# Reading the interface between a minibinder and an ASCH domain

The starting design is an 89-residue minibinder that rests its first, second and fourth helices against an ASCH domain-containing protein from unclassified Candidatus Saccharibacteria. Every structure here is computed, and every effect on binding is a prediction, not a measurement.

Target sequence: MEEIGVESSLVEAIISGEKTVEVRLGKPRFLKIQPGDNIYIREDRYDDSVITYSLHEAAKIHIEQILYFETFDELFSAVNHESIVPKAKSEDEALQICRKFYSKKDEKEYGVVALFFSLV

Starting binder: MKREELKKELKEVKKAIRKVVAKILKAKESVELQTLHYTLFVLFFMARRSGDEEPLDKYIEKVAKSGGGDLVKLVAYAEQYREIKKQLQ

Co-folded model of the target and the binder:
Amino acid sequence: MEEIGVESSLVEAIISGEKTVEVRLGKPRFLKIQPGDNIYIREDRYDDSVITYSLHEAAKIHIEQILYFETFDELFSAVNHESIVPKAKSEDEALQICRKFYSKKDEKEYGVVALFFSLV
Amino acid sequence: MKREELKKELKEVKKAIRKVVAKILKAKESVELQTLHYTLFVLFFMARRSGDEEPLDKYIEKVAKSGGGDLVKLVAYAEQYREIKKQLQ
């Protein structure tokens, strides 16, 4: 069973049901995921770029559907940002948050993926 | 095209994207349709780089016959969205 690391506040959003979509670069690891897969969520917390807390199996998600886009702009045009980053006040803020993690160079190289999921 | 007209067109394409995505999610597509979507995305990407659209055109017909017509629309709308965004830069 695959595992992906997610920041604590977003894990809380997964558990509450507010976050139902995860976004990543279209790297080989994420392109192998299929509808029907179950994935463990590892909860990670950072202090000065060092993980200070990890909780394995903090949640379990079932992949319902996967959509592919060339850019995060296209992805956010297709998917309500509140389902991805519930605390973002706008689509622009959600996009800015994504750009802190994913460079435009990598976006152009790999494209992006939206993983639609339900909590198990 | 005026900047305001481009913004209006972008808004309409966004609505079309959201509508077709809702249809795709509601239909609960099979693993086979997921594979078709991935392949369609890759072929759109390659056609833009190479200028050779024949592989894409053949695959679009396959996807449409397999019940993936909404996937074809999504990829086309996403392309249109990206093109308008370029013009607004």

Binder helix 1 runs from target Ser77, Ala78 and Glu91 across to Gln65 and Phe116. Helix 2 covers the target strand bearing Leu67, Tyr68 and Phe69, and helix 4 offers positive charges to target Glu70, Asp73 and Glu74. Each mutant changes one binder residue and is compared with the parent sequence, meaning the best design so far.

## 1. p.Lys28Arg

Does p.Lys28Arg improve the fit to the target?

Prediction: No, binding is about the same. Binder Lys28 sits in a loop with no lasting target contact, and arginine only grazes target Gln65. Exchanging one positive side chain for another seems to matter little here, and lysine stays.

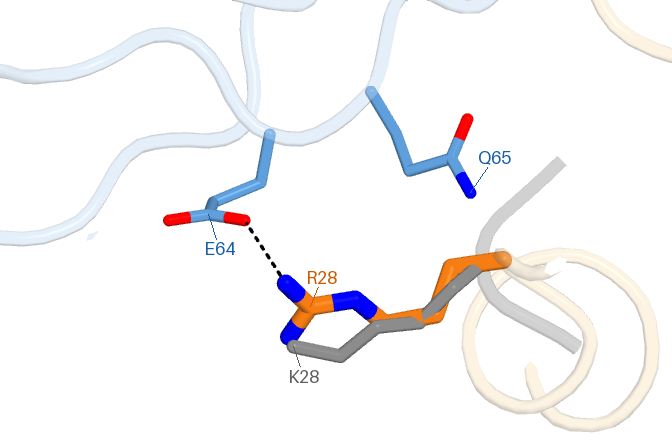
The p.Lys28Arg site near target Glu64 and Gln65, with the old side chain gray, the new one orange and target residues blue. Dashes in these pictures mark polar contacts in a single prediction; some don't hold up in repeat predictions, and the text doesn't count them.

## 2. p.Lys14Glu

In which direction does p.Lys14Glu push binding?

Prediction: Sharply downward. In helix 1, binder Lys14 lies against target Ser77 and forms a salt bridge with Glu91. The mutant cannot be placed reliably on the target, plausibly because an attractive charge pair becomes a repulsive one.

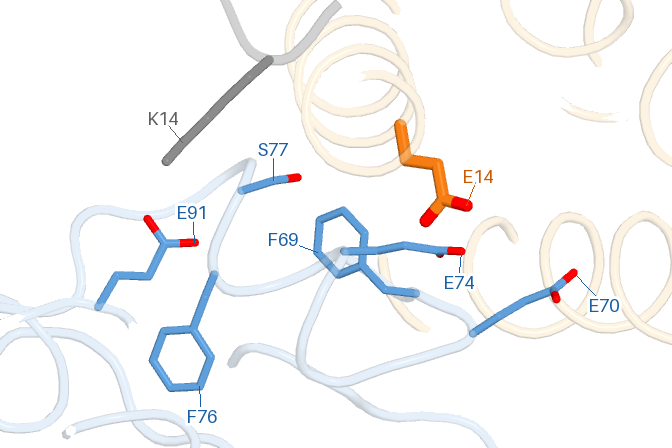
The p.Lys14Glu mutant overlaid on the parent's pose, near target Phe76, Ser77 and Glu91.

## 3. p.Arg82His

Does p.Arg82His bind worse than the parent sequence?

Prediction: No, they are comparable. Binder Arg82, in helix 4, forms salt bridges with target Glu70 and Glu74. Histidine instead hydrogen-bonds to Glu74, while binder Tyr81 gains contact with target Asp73. These may offset the lost bridges, but arginine is retained.

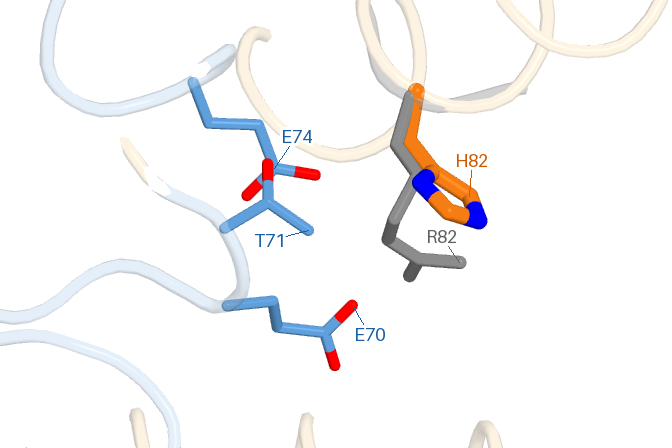
Mutation p.Arg82His beside target Glu70, Thr71 and Glu74.

## 4. p.Phe41Met

Does p.Phe41Met improve complementarity at the interface?

Prediction: No, binding is essentially unchanged. Binder Phe41, in helix 2, rests on target Tyr68 and Phe69, whereas flexible methionine keeps only Tyr68. An aromatic ring appears dispensable, though the parent sequence keeps it.

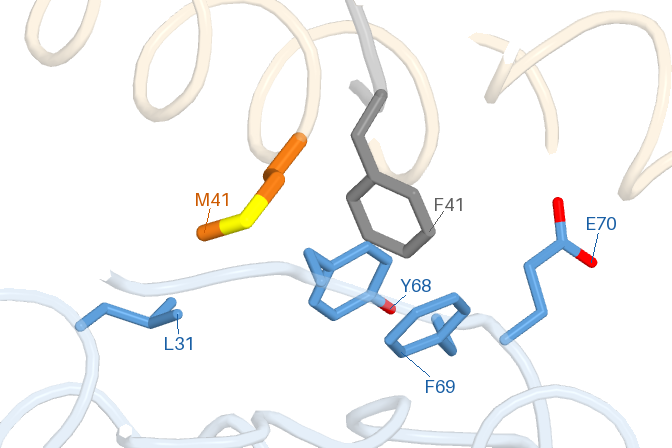
Mutation p.Phe41Met among target Leu31, Tyr68, Phe69 and Glu70.

## 5. p.Val31Tyr

Which way does p.Val31Tyr move binding?

Prediction: It stays about where it is. Binder Val31, in helix 2, brushes target Gln34 and Pro35, and tyrosine only skims that glutamine. The larger ring apparently finds little surface to bury, and valine remains.

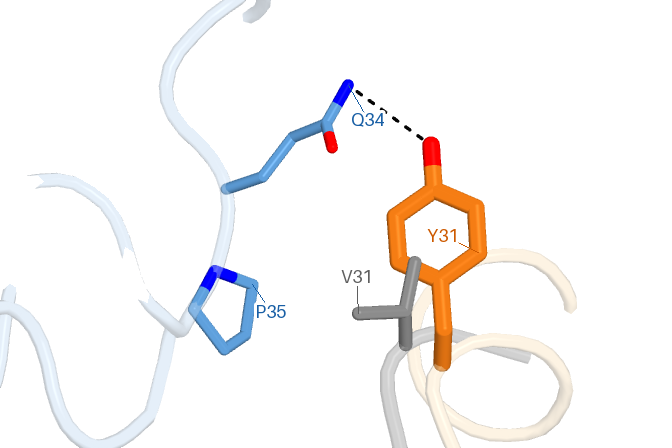
Mutation p.Val31Tyr next to target Gln34 and Pro35.

## 6. p.Leu25His

Is p.Leu25His a weaker binder than the parent sequence?

Prediction: Yes, weaker. Binder Leu25, in helix 1, nestles against target Gln65 and Phe116. Histidine loses Gln65, and a new contact between binder Tyr81 and target Asp73 does not compensate. A flat, polar ring probably fits this spot less well than an aliphatic chain.

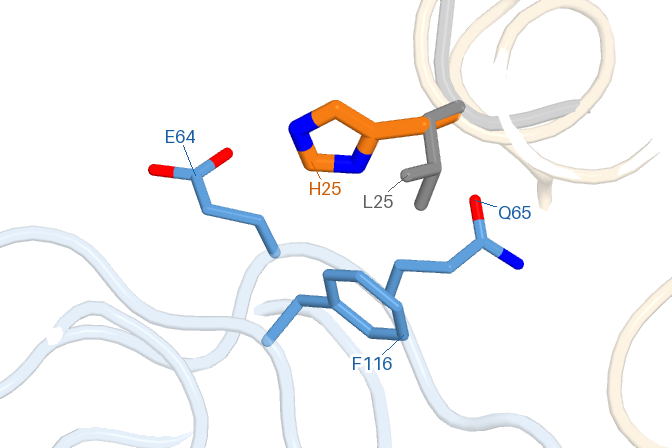
Mutation p.Leu25His with target Glu64, Gln65 and Phe116.

## 7. p.Tyr81Glu

Does p.Tyr81Glu make a better match to the target?

Prediction: No, binding is much the same. Binder Tyr81, in helix 4, leans on target Glu74 and Ser77, while glutamate hydrogen-bonds to Ser77. Binder Leu74 gains target Phe69, but binder Arg82 loses its packing against target Glu74, and binder Lys85 its bridge to Asp73. The trades seem to cancel, and tyrosine stays.

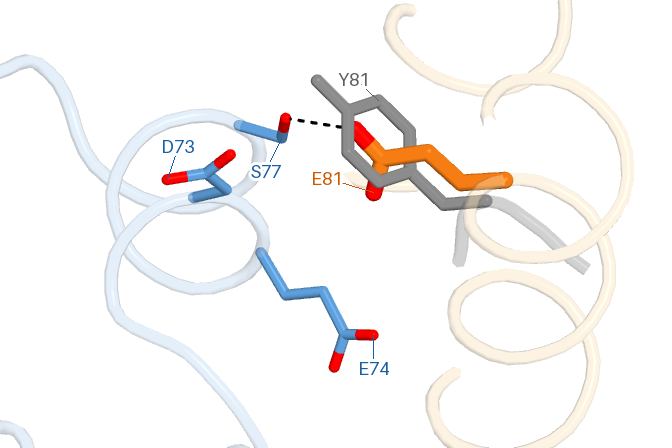
Mutation p.Tyr81Glu facing target Asp73, Glu74 and Ser77.

## 8. p.Ile17Pro

In which direction does p.Ile17Pro shift binding?

Prediction: Downward. Binder Ile17 contacts target Ala78, and the proline mutant has no dependable bound arrangement. Proline lacks the backbone NH needed for helical hydrogen bonding, so it may distort helix 1.

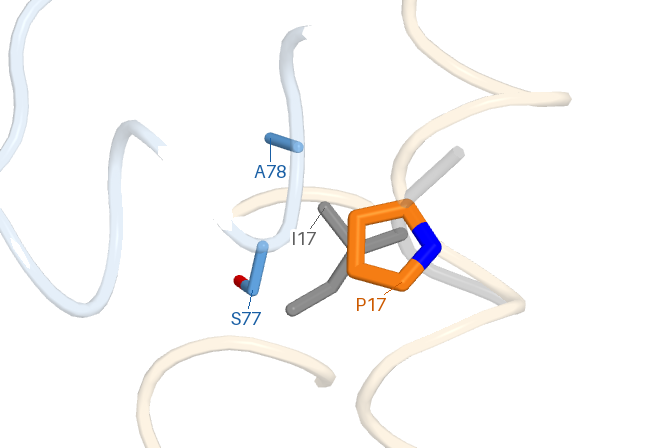
Mutation p.Ile17Pro near target Ser77 and Ala78.

## 9. p.Val21Thr

Is the p.Val21Thr mutant worse at binding than the parent sequence?

Prediction: No, it is better, and it becomes the parent sequence. Binder Val21, in helix 1, touches target Leu67. Threonine, similar in shape but bearing a hydroxyl, meets target Ala78 instead.

Binder Ile17 gains target Ser77, binder Phe45 gains target Gly111, and binder Leu74 moves from target Leu67 to Phe69, although binder Lys85 loses its bridge to Asp73. No hydrogen bond from the hydroxyl to the target appears, so the benefit may come from a subtle reseating of the helices.

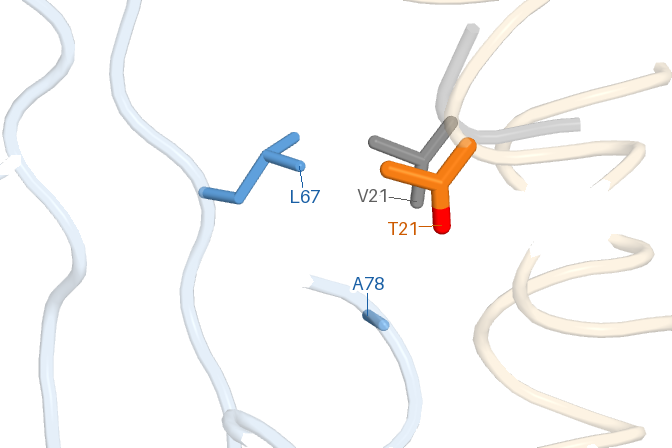
Mutation p.Val21Thr with target Leu67 and Ala78.

## 10. p.Ser30Asp

Does p.Ser30Asp improve complementarity with the target?

Prediction: Yes, binding improves greatly, and this mutation is also carried forward. Binder Ser30, in the loop before helix 2, has no persistent partner on the target. Aspartate makes a hydrogen bond involving backbone with target Gln65, as does binder Ala27.

Binder Glu29 also reaches target Gly36 and binder Leu25 reaches target Leu67, while binder Tyr81 leaves target Asp73. Aspartate often caps the start of a helix, and here it may organize the loop against the target's strands.

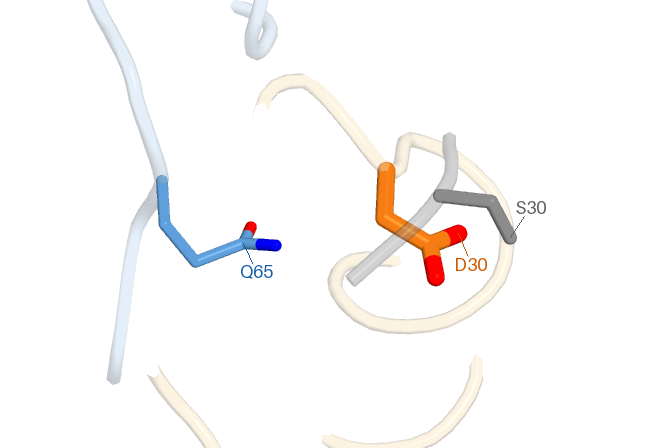
Mutation p.Ser30Asp beside target Gln65.

## 11. p.Ile17Met

Where does p.Ile17Met take binding?

Prediction: Far downward. Methionine keeps binder Ile17's contacts with target Ser77 and Ala78 and adds Glu74, while helix 4 gains interactions with target Asp73 and Ser77. Yet binder Thr21 loses target Ala78, and binder Leu25 loses target Leu67. The longer chain may lever helix 1 out of position, so added contacts need not help.

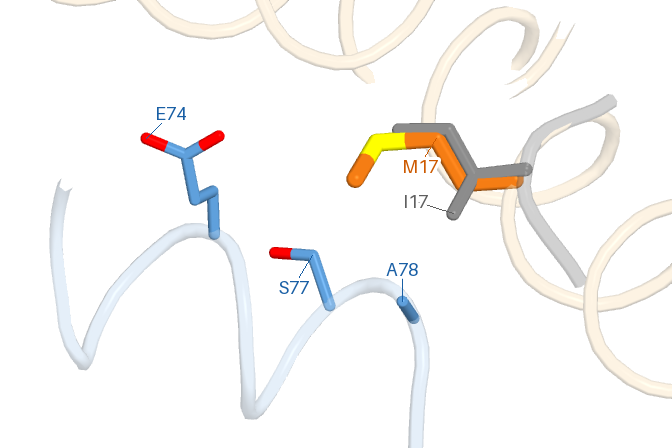
Mutation p.Ile17Met against target Glu74, Ser77 and Ala78.

## 12. p.His37Phe

Does p.His37Phe bind less well than the parent sequence?

Prediction: Yes, far less well. Binder His37, in helix 2, lies over target Leu67 and Tyr68 and hydrogen-bonds to the Tyr68 backbone. With phenylalanine, no convincing placement emerges. Its ring cannot make that bond, which may leave a polar backbone group buried without a partner.

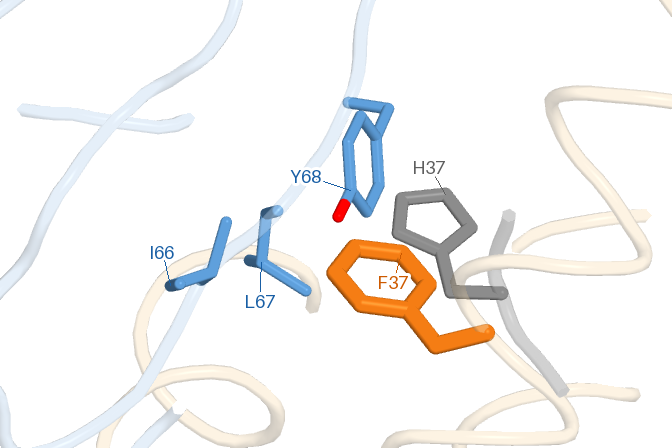
The p.His37Phe mutant overlaid on the parent's pose, with target Ile66, Leu67 and Tyr68.

## 13. p.Phe41Leu

Does p.Phe41Leu improve the fit at the interface?

Prediction: Yes, binding improves, and leucine joins the parent sequence. By now binder Phe41 touches target Tyr68, Phe69 and Glu70, and leucine keeps them all. Binder Lys85 regains its bridge to target Asp73, while binder Arg82 loses packing against target Glu70. Leucine may cover the same patch with less crowding.

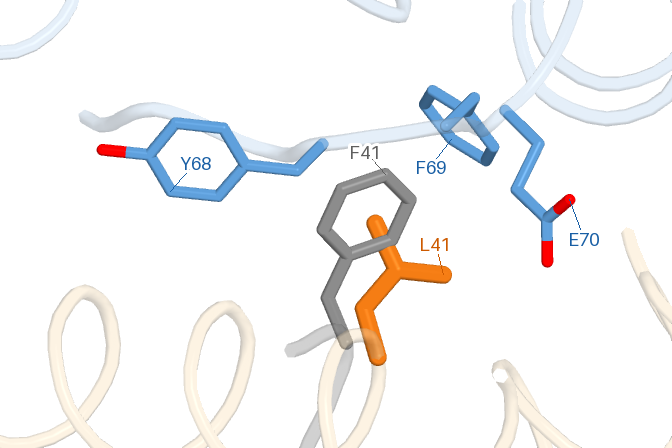
Mutation p.Phe41Leu over target Tyr68, Phe69 and Glu70.

## 14. p.Lys14Arg

In which direction does p.Lys14Arg push binding?

Prediction: Steeply downward. Arginine preserves lysine's contacts with target Ser77 and Glu91, even adding a hydrogen bond to Ser77, and binder Tyr81 engages target Asp73. But binder Arg18 loses its own Ser77 packing and Glu91 bridge, and target Leu67 exchanges binder Leu25 for Leu74. The neighboring arginines may compete, and positive charge alone appears insufficient.

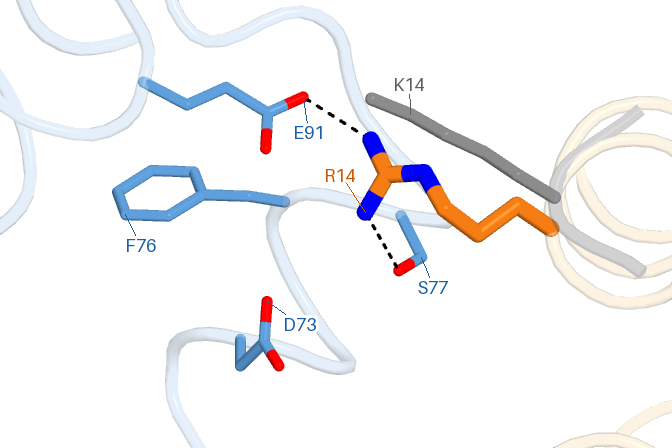
Mutation p.Lys14Arg among target Asp73, Phe76, Ser77 and Glu91.

## 15. p.Tyr38Phe

Is p.Tyr38Phe worse at binding than the parent sequence?

Prediction: Yes, much worse. Either ring sits in helix 2 against target Leu31 and Tyr68, so local contacts do not explain the hydroxyl's value. Farther away, binder Leu25, Ala27 and Glu29 lose target Leu67, Gln65 and Gly36, respectively, and binder Glu79 approaches the like-charged target Glu70. The whole binder may have shifted.

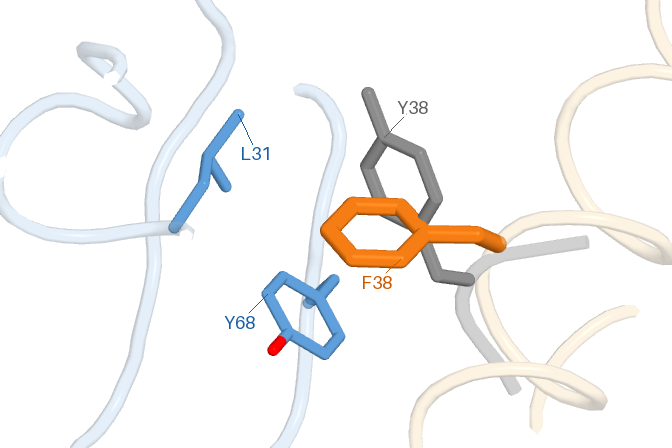
Mutation p.Tyr38Phe beside target Leu31 and Tyr68.

## 16. p.Leu41Tyr

Does p.Leu41Tyr complement the target better?

Prediction: No, binding worsens. Tyrosine touches target Tyr68, Phe69 and Glu70, just as leucine does. Despite some new packing elsewhere, binder Arg18 and Lys85 lose their bridges to target Glu91 and Asp73, and binder Ala78 leaves target Glu74. Like phenylalanine, tyrosine may be bulkier than is ideal here.

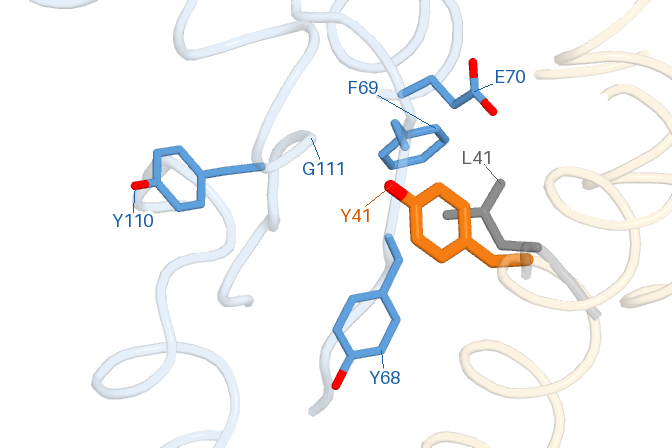
Mutation p.Leu41Tyr with target Tyr68, Phe69, Glu70, Tyr110 and Gly111.

## 17. p.Thr21Val

Which way does the reversion p.Thr21Val move binding?

Prediction: Downward. Valine gives up threonine's contact with target Ala78 and returns to Leu67, which gains binder Leu74 but loses binder Leu25. Helix 4 also loses contacts with target Asp73 and Glu74. Threonine is thus favored in both backgrounds, perhaps for how it seats helix 1.

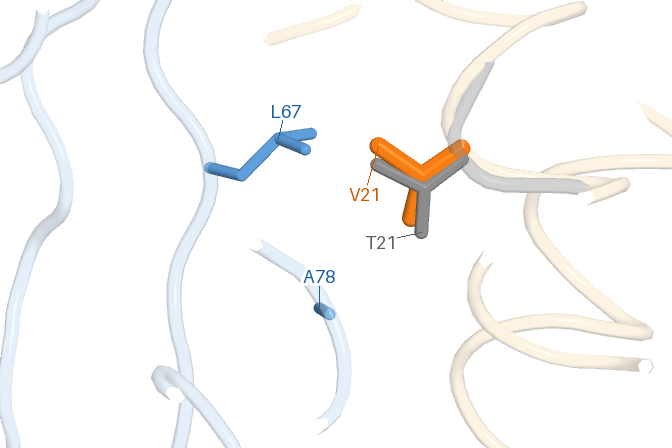
Mutation p.Thr21Val near target Leu67 and Ala78.

## 18. p.Leu41Ile

Does p.Leu41Ile bind more weakly than the parent sequence?

Prediction: Yes, far more weakly. Isoleucine keeps target Tyr68 but loses Phe69 and Glu70, and binder Leu25, Ala27 and Glu29 lose target Leu67, Gln65 and Gly36. Methionine also touches only Tyr68, without penalty in the earlier background, so reduced local contact is an incomplete explanation. Isoleucine's branch beside the backbone may disturb how helix 2 sits.

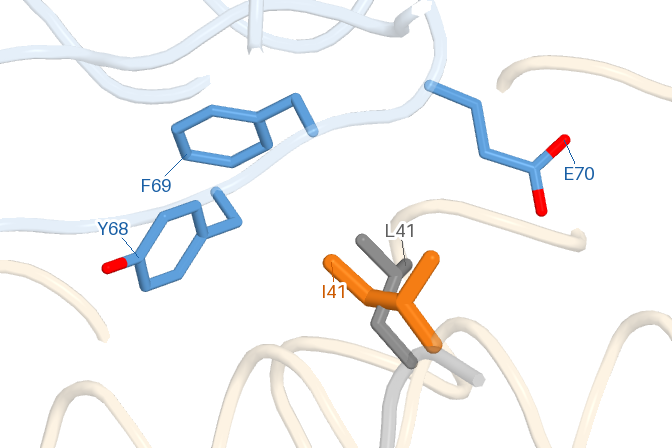
Mutation p.Leu41Ile facing target Tyr68, Phe69 and Glu70.

## 19. p.His37Leu

Does p.His37Leu improve complementarity at the interface?

Prediction: No, binding worsens greatly. Binder His37 rests on target Leu67 and Tyr68, whereas the mutant's position on the target is uncertain. Leucine, like phenylalanine, cannot hydrogen-bond to the Tyr68 backbone, suggesting that hydrophobic bulk is no substitute for that bond.

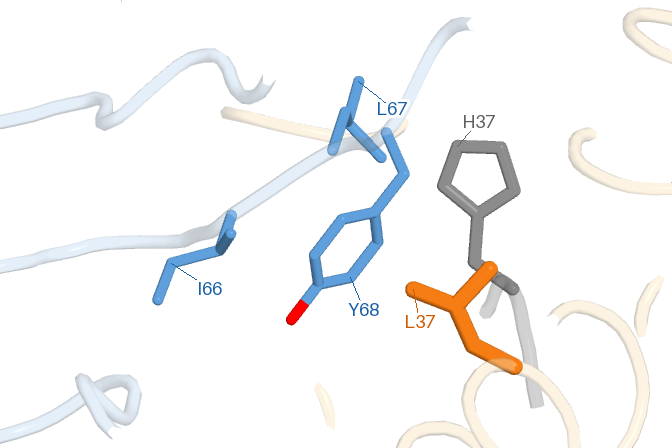
The p.His37Leu mutant overlaid on the parent's pose, with target Ile66, Leu67 and Tyr68.

## What does this target want?

The best design carries p.Val21Thr, p.Ser30Asp and p.Phe41Leu. It is predicted to bind far better than the starting design, with a confidently modeled interface.

Final binder: MKREELKKELKEVKKAIRKVTAKILKAKEDVELQTLHYTLLVLFFMARRSGDEEPLDKYIEKVAKSGGGDLVKLVAYAEQYREIKKQLQ

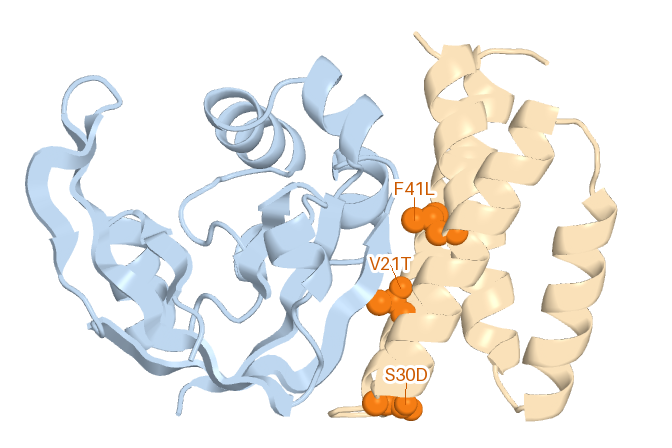
The final complex, with the target pale blue, the binder pale orange and side chains that differ from the start as orange spheres.

Along the target strand at Leu67 to Phe69, the predictions favor binder His37 for its hydrogen bond to the backbone, Tyr38 with its hydroxyl intact, and leucine at position 41. In binder helix 1, they favor Lys14 sharing target Glu91 with binder Arg18, compact Ile17 and Thr21 against target Ala78, and aliphatic Leu25 against target Gln65, Leu67 and Phe116.

They also favor aspartate at binder position 30, probably for shaping the loop, since its neighbors Ala27 and Glu29 carry the loop's contacts in the final model. Binder positions 28, 31, 81 and 82 tolerate the replacements tried.

The predictions argue against glutamate or arginine at binder position 14, proline or methionine at 17, valine at 21, histidine at 25, nonpolar residues at 37, phenylalanine at 38, and tyrosine or isoleucine at 41. Several of these mutants separate binder Leu25 from target Leu67 from a distance, so the favored side chain is one that fits its own site while leaving helix 1 and the loop seated.